# Redesigning an antibody Fv against a phage tail assembly chaperone

Target, a phage tail assembly chaperone protein from Bacillota (possibly a single domain of it): MFDISLVSKRYFEVKFENGLSLKVEPPKLGVIKKITALSKTRNEDAMDDLAEAVKMILSKNKNGYKVTDEIIDEIDFDQLNEILTAYFEWLAKTKNTPN

Starting Fv: VH: EVQLVESGGGLVQPGGSLRLSCAASGFTISNSWMDWVRQAPGKGLEWVADVQPNGDGMIYNQRFKGRFTLSVDRSKNTLYLQMNSLRAEDTAVYYCARQMKRGAGMDYWGQGTLVTVSS VL: DIQMTQSPSSLSASVGDRVTITCKASQDINKALAWYQQKPGKAPKLLIYSASKLHTGVPSRFSGSGSGTDFTLTISSLQPEDFATYYCQQVLMKRTTFGQGTKVEIK

Modelled complex:
Amino acid sequence: MFDISLVSKRYFEVKFENGLSLKVEPPKLGVIKKITALSKTRNEDAMDDLAEAVKMILSKNKNGYKVTDEIIDEIDFDQLNEILTAYFEWLAKTKNTPN
Amino acid sequence: EVQLVESGGGLVQPGGSLRLSCAASGFTISNSWMDWVRQAPGKGLEWVADVQPNGDGMIYNQRFKGRFTLSVDRSKNTLYLQMNSLRAEDTAVYYCARQMKRGAGMDYWGQGTLVTVSS
Amino acid sequence: DIQMTQSPSSLSASVGDRVTITCKASQDINKALAWYQQKPGKAPKLLIYSASKLHTGVPSRFSGSGSGTDFTLTISSLQPEDFATYYCQQVLMKRTTFGQGTKVEIK
């Protein structure tokens, strides 16, 4: 019997300047769709949507940490974009794994 | 304006069940961390459970061993706490609270609803 | 879970006194700490978030400090309306916890 709960989990790891380290869990499909939509905003809401996308990514973490707007506001624009880029690259590695 | 109004408290026998309600107005409940916090007479604050925003699920204080269950009715903008297998030590005022987005402090509280578990 | 321990459990002070309440976390919580005031028969009221940031409408005589495991709430000049029980709360973890409370009474 294939038991999905026994599948080895991989994590996207992020370390903040204050020393906090997160092990971000793989997202569910519905969450990926929302994150992707937020990351593509191209109007005056783009910065807020980028911040919300990164907040959603980081909030699903094995550590059990609460990710607040204050934590996200300490991350500059380039860092937010780099987190988002690295996250989607990390997801793509899973996509290349044979099933 | 933000308001939280608890209801559903009352007198119940040990082993009984009760459902508490927290009606929210002035914001959309599913967009915030929403919490239940209880306080036994003459005692301190005890966190019970919360609902995460964006469909990320519920988180419970392990002390209650699955006796308490959260649910949300989005159409009524209301948070529920289902309490089963009630014990005398569950006697408390139960507060509903909303977490602020910035620092996760609970900036809005309801008036509380009293649950008394007694023979 | 992270345990939060407050000191003292109670204190007596006079109007005008400087009052200091401490809160100790069982592990490093950075600045993820909130302080609450609760008067008898009332819901708690948020005073301080993120260890040191004053919530809107809270008098400036209240202040918070600390980082890591040791935190302090200070009332610079105690007023008659400050009779209450004060609670700290760690908000680092999704499974949040409160301290046991500190009761402030007028001498």
């Amino acid at each position: 019997m294939f038991d999905i709960s026994l599948v080895s989990k991989r994590y996207f790891e992020v370390k903040f300047e204050n020393g906090l380290s997160l092990k971000v869990e793989p997202p569910k499909l519905g969450v990926i769709k929302k994150i992707t939509a937020l990351s593509k905003t191209r109007n005056e809401d783009a910065m807020d949507d980028l911040a919300e996308a990164v907040k959603m990514i980081l909030s699903k973490n094995k550590n059990g940490y609460k990710v607040t707007d204050e934590i996200i506001d300490e991350i500059d624009f380039d860092q937010l974009n780099e987190i988002l880029t690295a996250y989607f690259e990390w997801l793509a590695k899973t996509k290349n794994t044979p099933n | 304006e933000v308001q939280l109004v608890e209801s559903g408290g009352g007198l119940v026998q040990p082993g009984g069940s009760l459902r508490l309600s927290c009606a929210a107005s002035g914001f959309t409940i599913s967009n915030s961390w929403m919490d239940w916090v209880r306080q036994a007479p003459g005692k301190g604050l005890e966190w019970v459970a919360d609902v995460q925003p964006n469909g990320d699920g519920m988180i419970y204080n392990q002390r209650f061993k699955g006796r308490f269950t959260l649910s949300v009715d989005r159409s009524k903008n209301t948070l529920y706490l289902q309490m089963n297998s009630l014990r005398a030590e569950d006697t408390a005022v139960y507060y509903c609270a909303r977490q602020m987005k910035r620092g996760a402090g609970m900036d809005y509280w309801g008036q509380g609803t009293l649950v008394t578990v007694s023979s | 879970d992270i345990q939060m321990t407050q000191s003292p459990s109670s204190l007596s002070a006079s109007v005008g006194d400087r009052v200091t309440i401490t809160c100790k976390a069982s592990q490093d919580i950075n600045k993820a700490l909130a302080w609450y005031q609760q008067k008898p028969g009332k819901a708690p009221k948020l005073l301080i978030y993120s260890a040191s940031k004053l919530h809107t409408g809270v008098p400036s005589r209240f202040s918070g400090s600390g980082s890591g495991t040791d935190f302090t709430l200070t009332i610079s000049s105690l007023q008659p309306e400050d009779f209450a029980t004060y609670y700290c709360q760690q908000v680092l973890m999704k499974r949040t916890t409160f301290g046991q409370g500190t009761k402030v009474e007028i001498k």

The site centred on a target loop, G64 to T68, and the acidic helical residues D69, E70 and D73 just beyond it. Light CDR3 lay along the loop, heavy CDR3 and light CDR2 met the acidic patch, and heavy CDR2 reached target K34.

All effects on binding described here, like the structures, were computed rather than measured. Numbering is sequential along each chain. Antibody residues are marked heavy or light, and unmarked ones belong to the target. "The parent" means the best design at that point.

## Step 1

In silico, heavy G103S with light K94Y lowered affinity. The tyrosine kept the lysine's hydrogen bonds to the S59 and G64 backbones and its packing on G64 to K66, while the serine only grazed the target. Heavy D50 gained a salt bridge to K66 and heavy N54 lost its bond to K34, so the contacts gave no clear explanation.

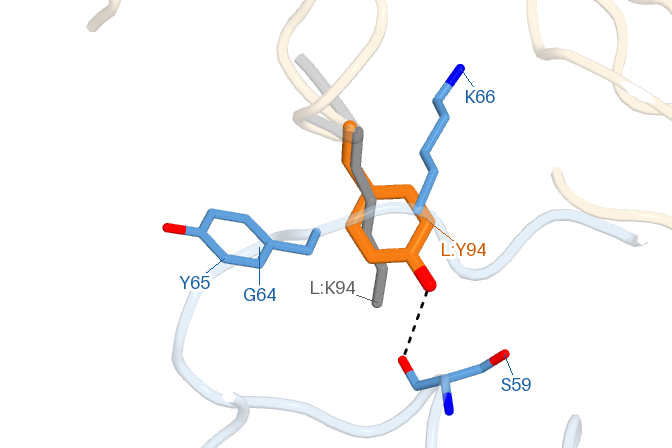
Light K94Y, with the old side chain gray, the new one orange, and target S59, G64, Y65 and K66 blue. Each close-up shows one of several predicted models, with close polar atoms joined by dashes; a bond that most other predictions lack is treated as absent in the text.

## Step 2

Heavy R102F with light N30Y seemed to diminish predicted affinity. The arginine had made a salt bridge to D73 and backbone hydrogen bonds to T68 and E70, whereas the phenylalanine rested against K55. The tyrosine added packing on N18, probably too little to repay a looser hold on the acidic patch.

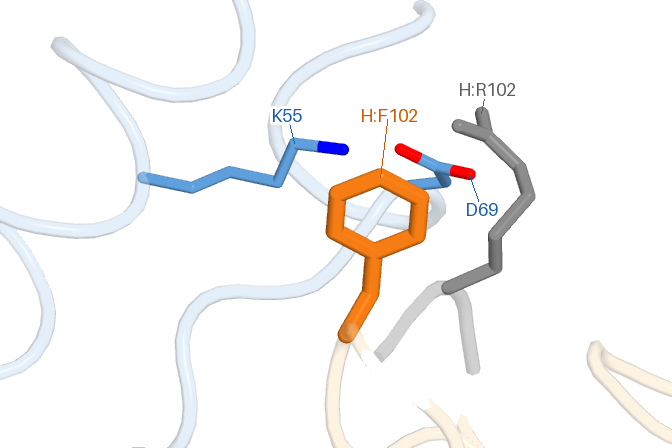
Heavy R102F with target K55 and D69, the parent overlaid on the new pose.

## Step 3

When heavy G103T, light L92Y and light K94F were introduced, the computed verdict for binding was severe impairment. The parent's light L92 and K94 had paired with the target loop's backbone. The variant could not be placed reliably, so its contacts offered no explanation.

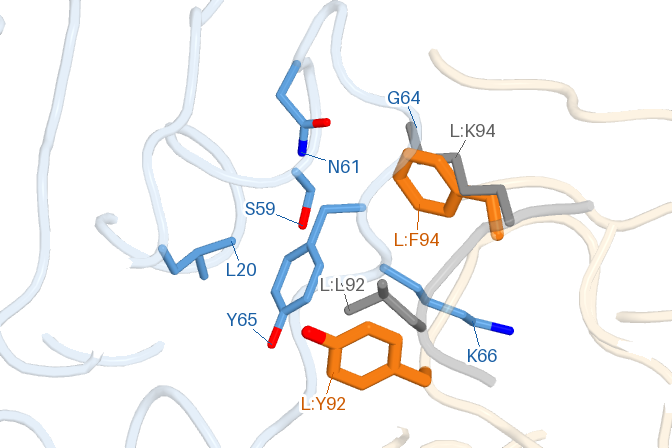
Light K94F and L92Y with target L20, S59, N61 and G64 to K66.

## Step 4

Predicted affinity after light N30I, L92A and K94G was greatly reduced. The alanine and glycine gave up packing on Y65, and the pose shifted, breaking the salt bridge from light K53 to E70. Light I30 reached E74, but the smaller side chains probably left the target loop poorly supported.

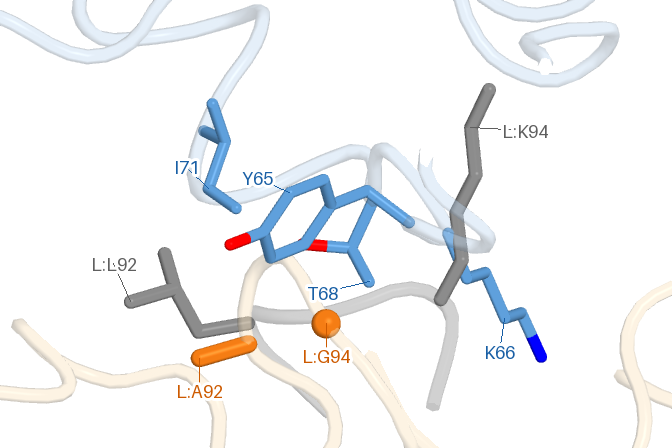
Light K94G and L92A with target Y65, K66, T68 and I71, the parent overlaid on the new pose.

## Step 5

In silico, heavy G55I and G103S raised affinity, and this became the parent. Heavy G55 had made no lasting contact, but isoleucine packed against M56 and S59. Heavy D50 also gained a salt bridge to K66. Since the serine only brushed T68, new nonpolar burial was the likelier cause, though it was not tested alone.

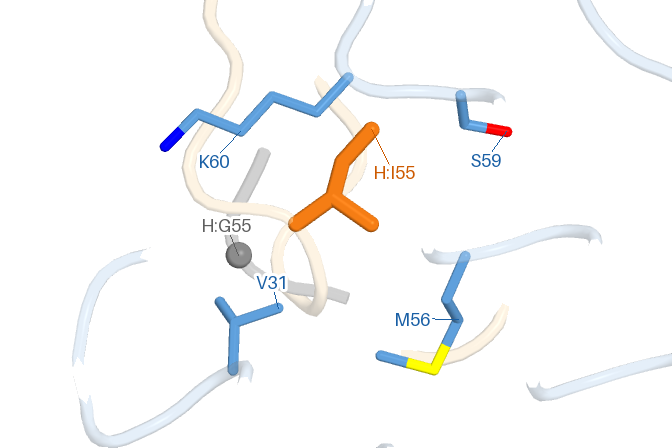
Heavy G55I with target V31, M56, S59 and K60, the earlier binder overlaid on the new pose.

## Step 6

Heavy D56E, heavy G57Q and light L92F seemed to enhance modelled affinity, and all were carried forward. The longer heavy-chain residues packed where their predecessors had made little contact, glutamate on V31 and glutamine on K60. The phenylalanine preserved leucine's packing on Y65 and backbone bond to K66. Any of them could have contributed.

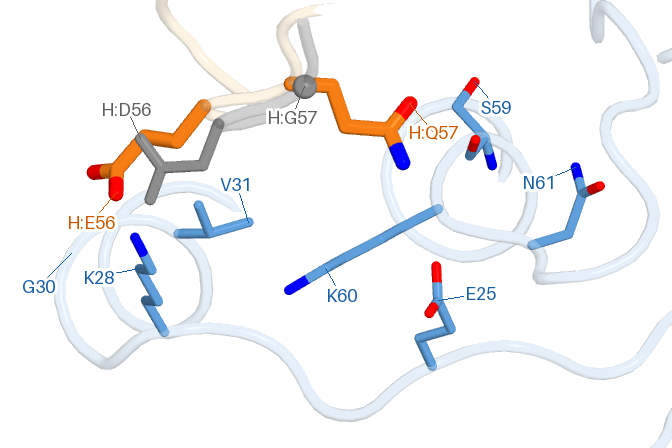
Heavy D56E and G57Q with target residues including K28, V31 and K60.

## Step 7

With heavy Q57Y, heavy K101R and light M93R, the predicted verdict was much weaker binding. The tyrosine added hydrogen bonds to E25 and N61, heavy R101 formed salt bridges to E52 and D69, and light R93 bonded to the N63 backbone. However, heavy R101 sat near the positive K55, and heavy Q99 lost its bond to K66. Those costs may have outweighed the new polar contacts, which must also pay for displacing water.

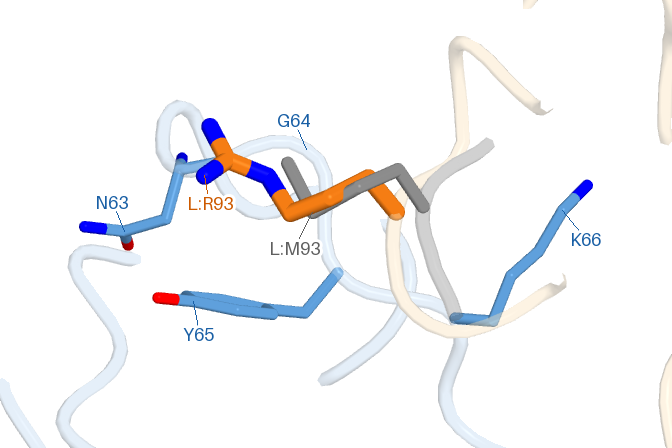
Light M93R with target N63, G64, Y65 and K66.

## Step 8

Computed affinity after heavy N54P, heavy R102F and light M93T fell sharply. In the parent, these positions had engaged K34, the acidic patch and G64 with Y65, respectively. No dependable pose emerged to show which change mattered.

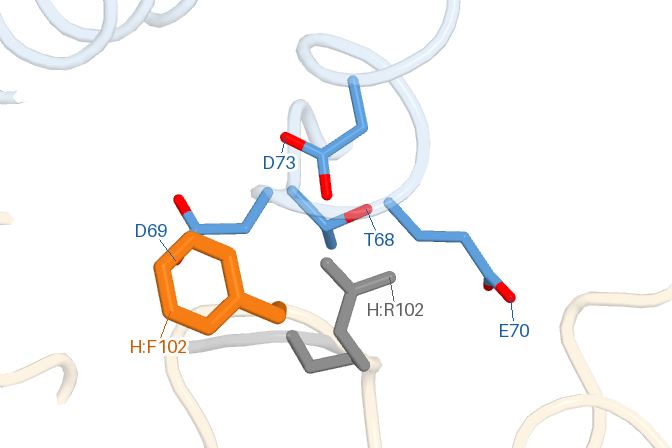
Heavy R102F with target T68, D69, E70 and D73, the variant overlaid on the parent's pose.

## Step 9

In silico, heavy Q57H and A104D lowered affinity substantially. The glutamine's packing on K60 and the alanine's on K66 were lost, along with heavy CDR3 backbone bonds to T68 and D69. The aspartate formed no salt bridge with K66 and may instead have unsettled its own loop.

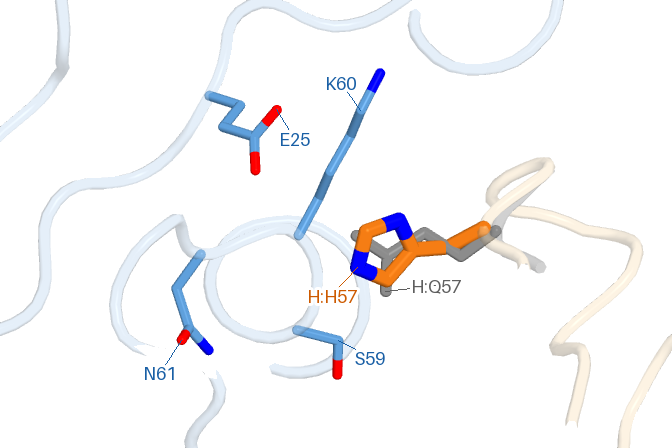
Heavy Q57H with target E25, S59, K60 and N61.

## Step 10

Light V91L and F92I seemed to diminish predicted affinity. The leucine, like the valine, only skimmed K66, and the isoleucine kept the contacts with Y65 and K66. The cost may have been indirect, as heavy R102 lost its backbone bond to T68 and heavy A104 came away from K66.

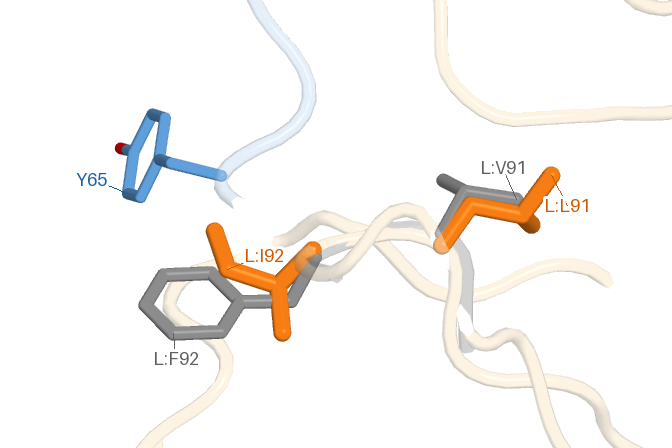
Light F92I and V91L with target Y65.

## Step 11

Once light M93Q and K94N were introduced, the computed verdict for binding was impairment. Glutamine hardly touched G64 and Y65, where methionine had packed. Asparagine kept the G64 backbone bond but let go of S59 and Y65, and heavy D50 lost its bridge to K66. The amides probably covered the tyrosine less well.

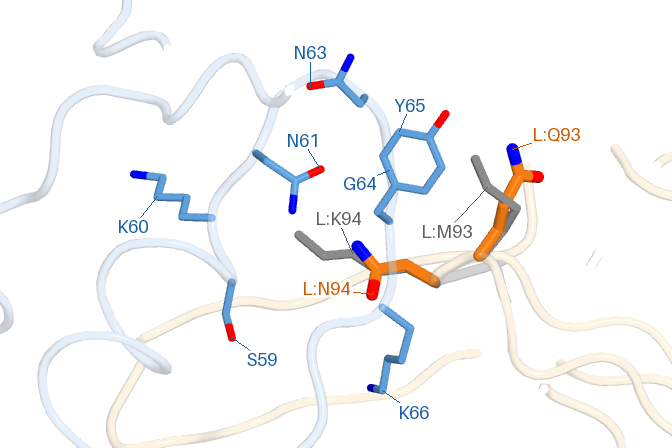
Light K94N and M93Q with target residues including S59, G64, Y65 and K66.

## Step 12

Predicted affinity after heavy W33D, heavy N54Q and light K94I was improved, making this the parent. The tryptophan had by now only grazed K66, whereas aspartate formed a salt bridge with it, replacing the one from heavy D50. Heavy Q54 exchanged packing on K34 for a backbone hydrogen bond. Light I94 lost the S59 bond but still held G64 to K66, suggesting that this position did not need a charge. Packing on K60 passed from heavy Q57 to heavy I55. No single substitution could be credited.

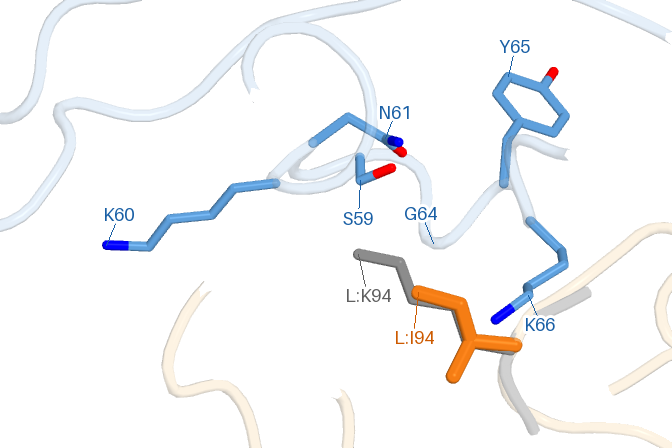
Light K94I with target S59 to N61 and G64 to K66.

## Step 13

In silico, heavy D33Y and R102D cut affinity sharply. The tyrosine packed on K66 without a salt bridge. The new aspartate kept the arginine's backbone bonds, but lost the D73 bridge and put negative charge beside E70. Poorer charge matching at both positions was the likely cause.

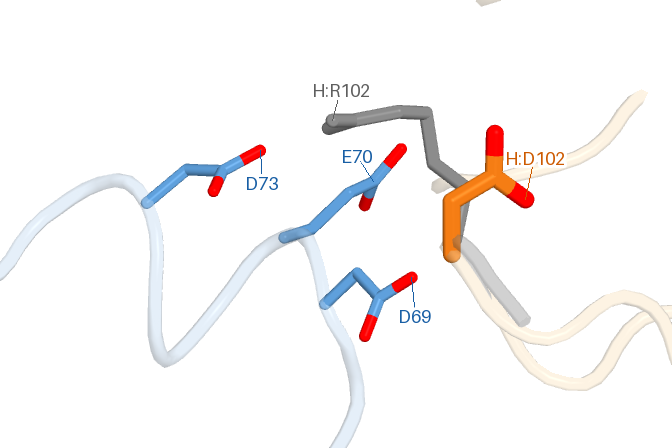
Heavy R102D with target D69, E70 and D73.

## Step 14

Heavy R102N with light K53T and F92L seemed to diminish modelled affinity. The asparagine merely packed on D69 and the threonine made no stable contact, so the salt bridges to D73 and E70 disappeared. The leucine kept the contacts with Y65 and K66, which pointed to the acidic patch as the probable source of the loss.

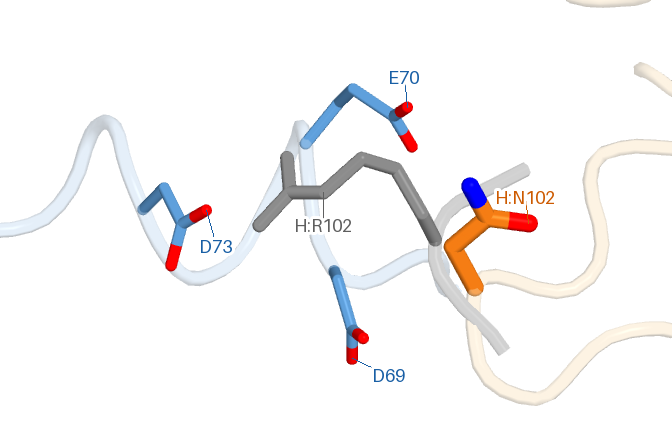
Heavy R102N with target D69, E70 and D73.

## Step 15

With heavy P53I, I55F and Q57F, the predicted verdict was weaker binding. Heavy I53 lost the proline's faint contact with K34. Heavy F55 packed only on M56, where isoleucine had also covered S59 and K60. Heavy F57 picked up K60, but heavy E56 left V31, so the rings perhaps fitted this surface less well.

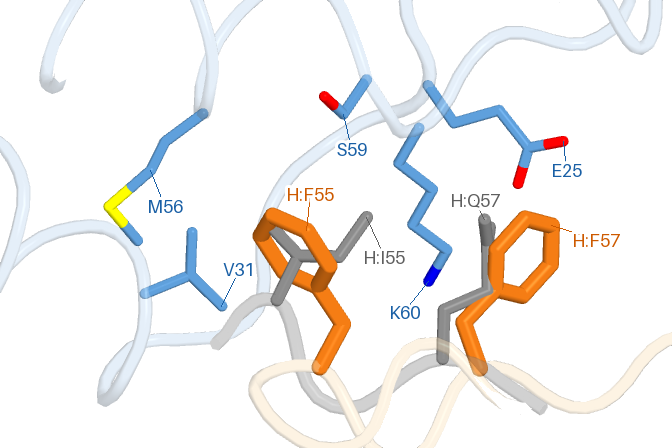
Heavy I55F and Q57F with target E25, V31, M56, S59 and K60.

## Step 16

Computed affinity after heavy D33E, light S50R and light M93N was greatly reduced. Glutamate kept the K66 salt bridge, and arginine turned serine's hydrogen bond with E70 into a salt bridge. However, asparagine lost methionine's packing, light I94 slipped off Y65 and K66, and heavy Q99 lost its K66 bond. Charge pairing apparently could not make up for a loosely held target loop.

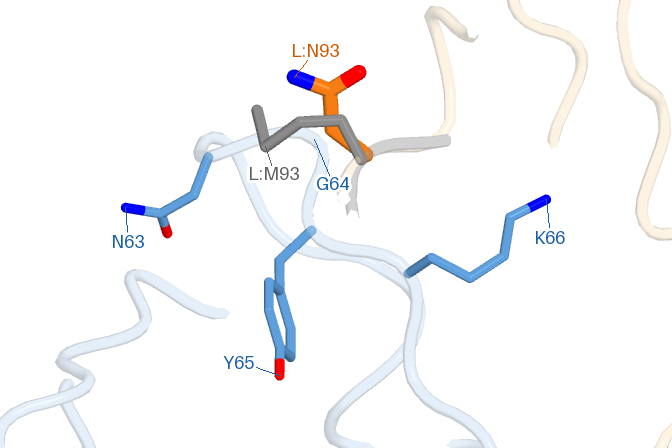
Light M93N with target N63, G64, Y65 and K66.

## Step 17

In silico, heavy K101H, heavy A104E and light S50D lowered affinity steeply. Histidine traded the D69 backbone bond for one to K55, and glutamate packed on T68 rather than K66. Aspartate replaced a hydrogen bond to E70 with a likely repulsion, and heavy R102 lost part of its hold on T68 and E70.

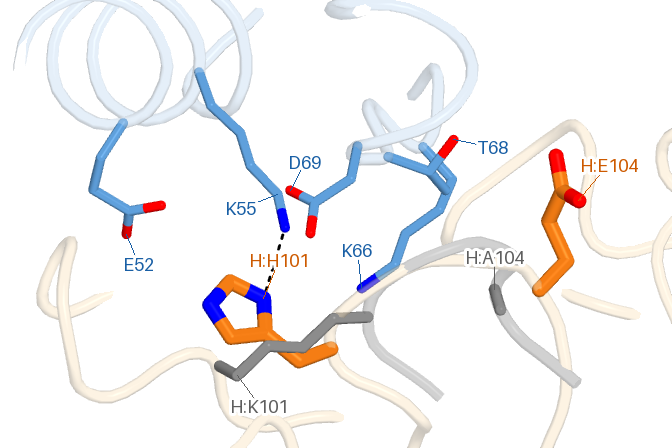
Heavy K101H and A104E with target E52, K55, K66, T68 and D69.

## The final design and what the target wants

The best design came from step 12: VH: EVQLVESGGGLVQPGGSLRLSCAASGFTISNSDMDWVRQAPGKGLEWVADVQPQIEQMIYNQRFKGRFTLSVDRSKNTLYLQMNSLRAEDTAVYYCARQMKRSAGMDYWGQGTLVTVSS VL: DIQMTQSPSSLSASVGDRVTITCKASQDINKALAWYQQKPGKAPKLLIYSASKLHTGVPSRFSGSGSGTDFTLTISSLQPEDFATYYCQQVFMIRTTFGQGTKVEIK

It carried heavy W33D, N54Q, G55I, D56E, G57Q and G103S, plus light L92F and K94I. Its predicted binding was far better than that of the starting Fv, and its interface was modelled with confidence.

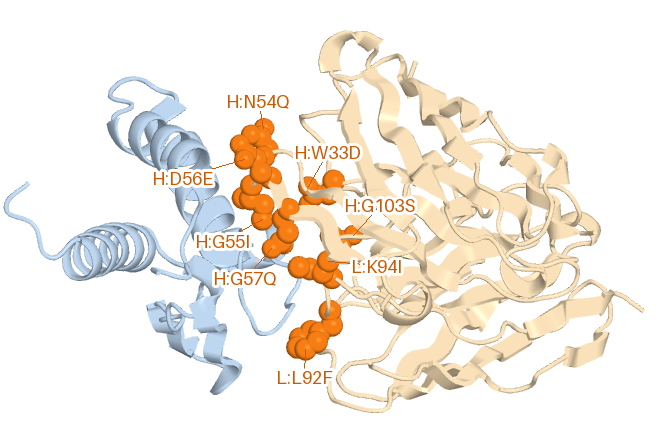
The final complex, with the target pale blue, the binder pale orange and the changed side chains as orange spheres.

Because substitutions always came in groups, the preferences at each position are inferences. Along target G64 to K66, the predictions favored backbone pairing supported by hydrophobic side chains at light F92, M93 and I94. Around K66 itself, they favored an acid at heavy 33, a hydrogen-bonding glutamine at heavy 99 and a small alanine at heavy 104. The acidic patch was best met by positive heavy R102 and light K53, a small polar light S50 and the backbone of heavy K101. In heavy CDR2, the favored arrangement put aliphatic heavy I55 on M56, S59 and K60, with heavy Q54 and E56 reaching target K34 and V31.

The predictions disfavored every variant that replaced heavy R102, heavy K101 or light M93, put an acid at heavy 104 or light 50, or placed an aromatic ring at light 94 or heavy 55. Extra salt bridges did not rescue predicted binding when existing packing or hydrogen bonds were lost.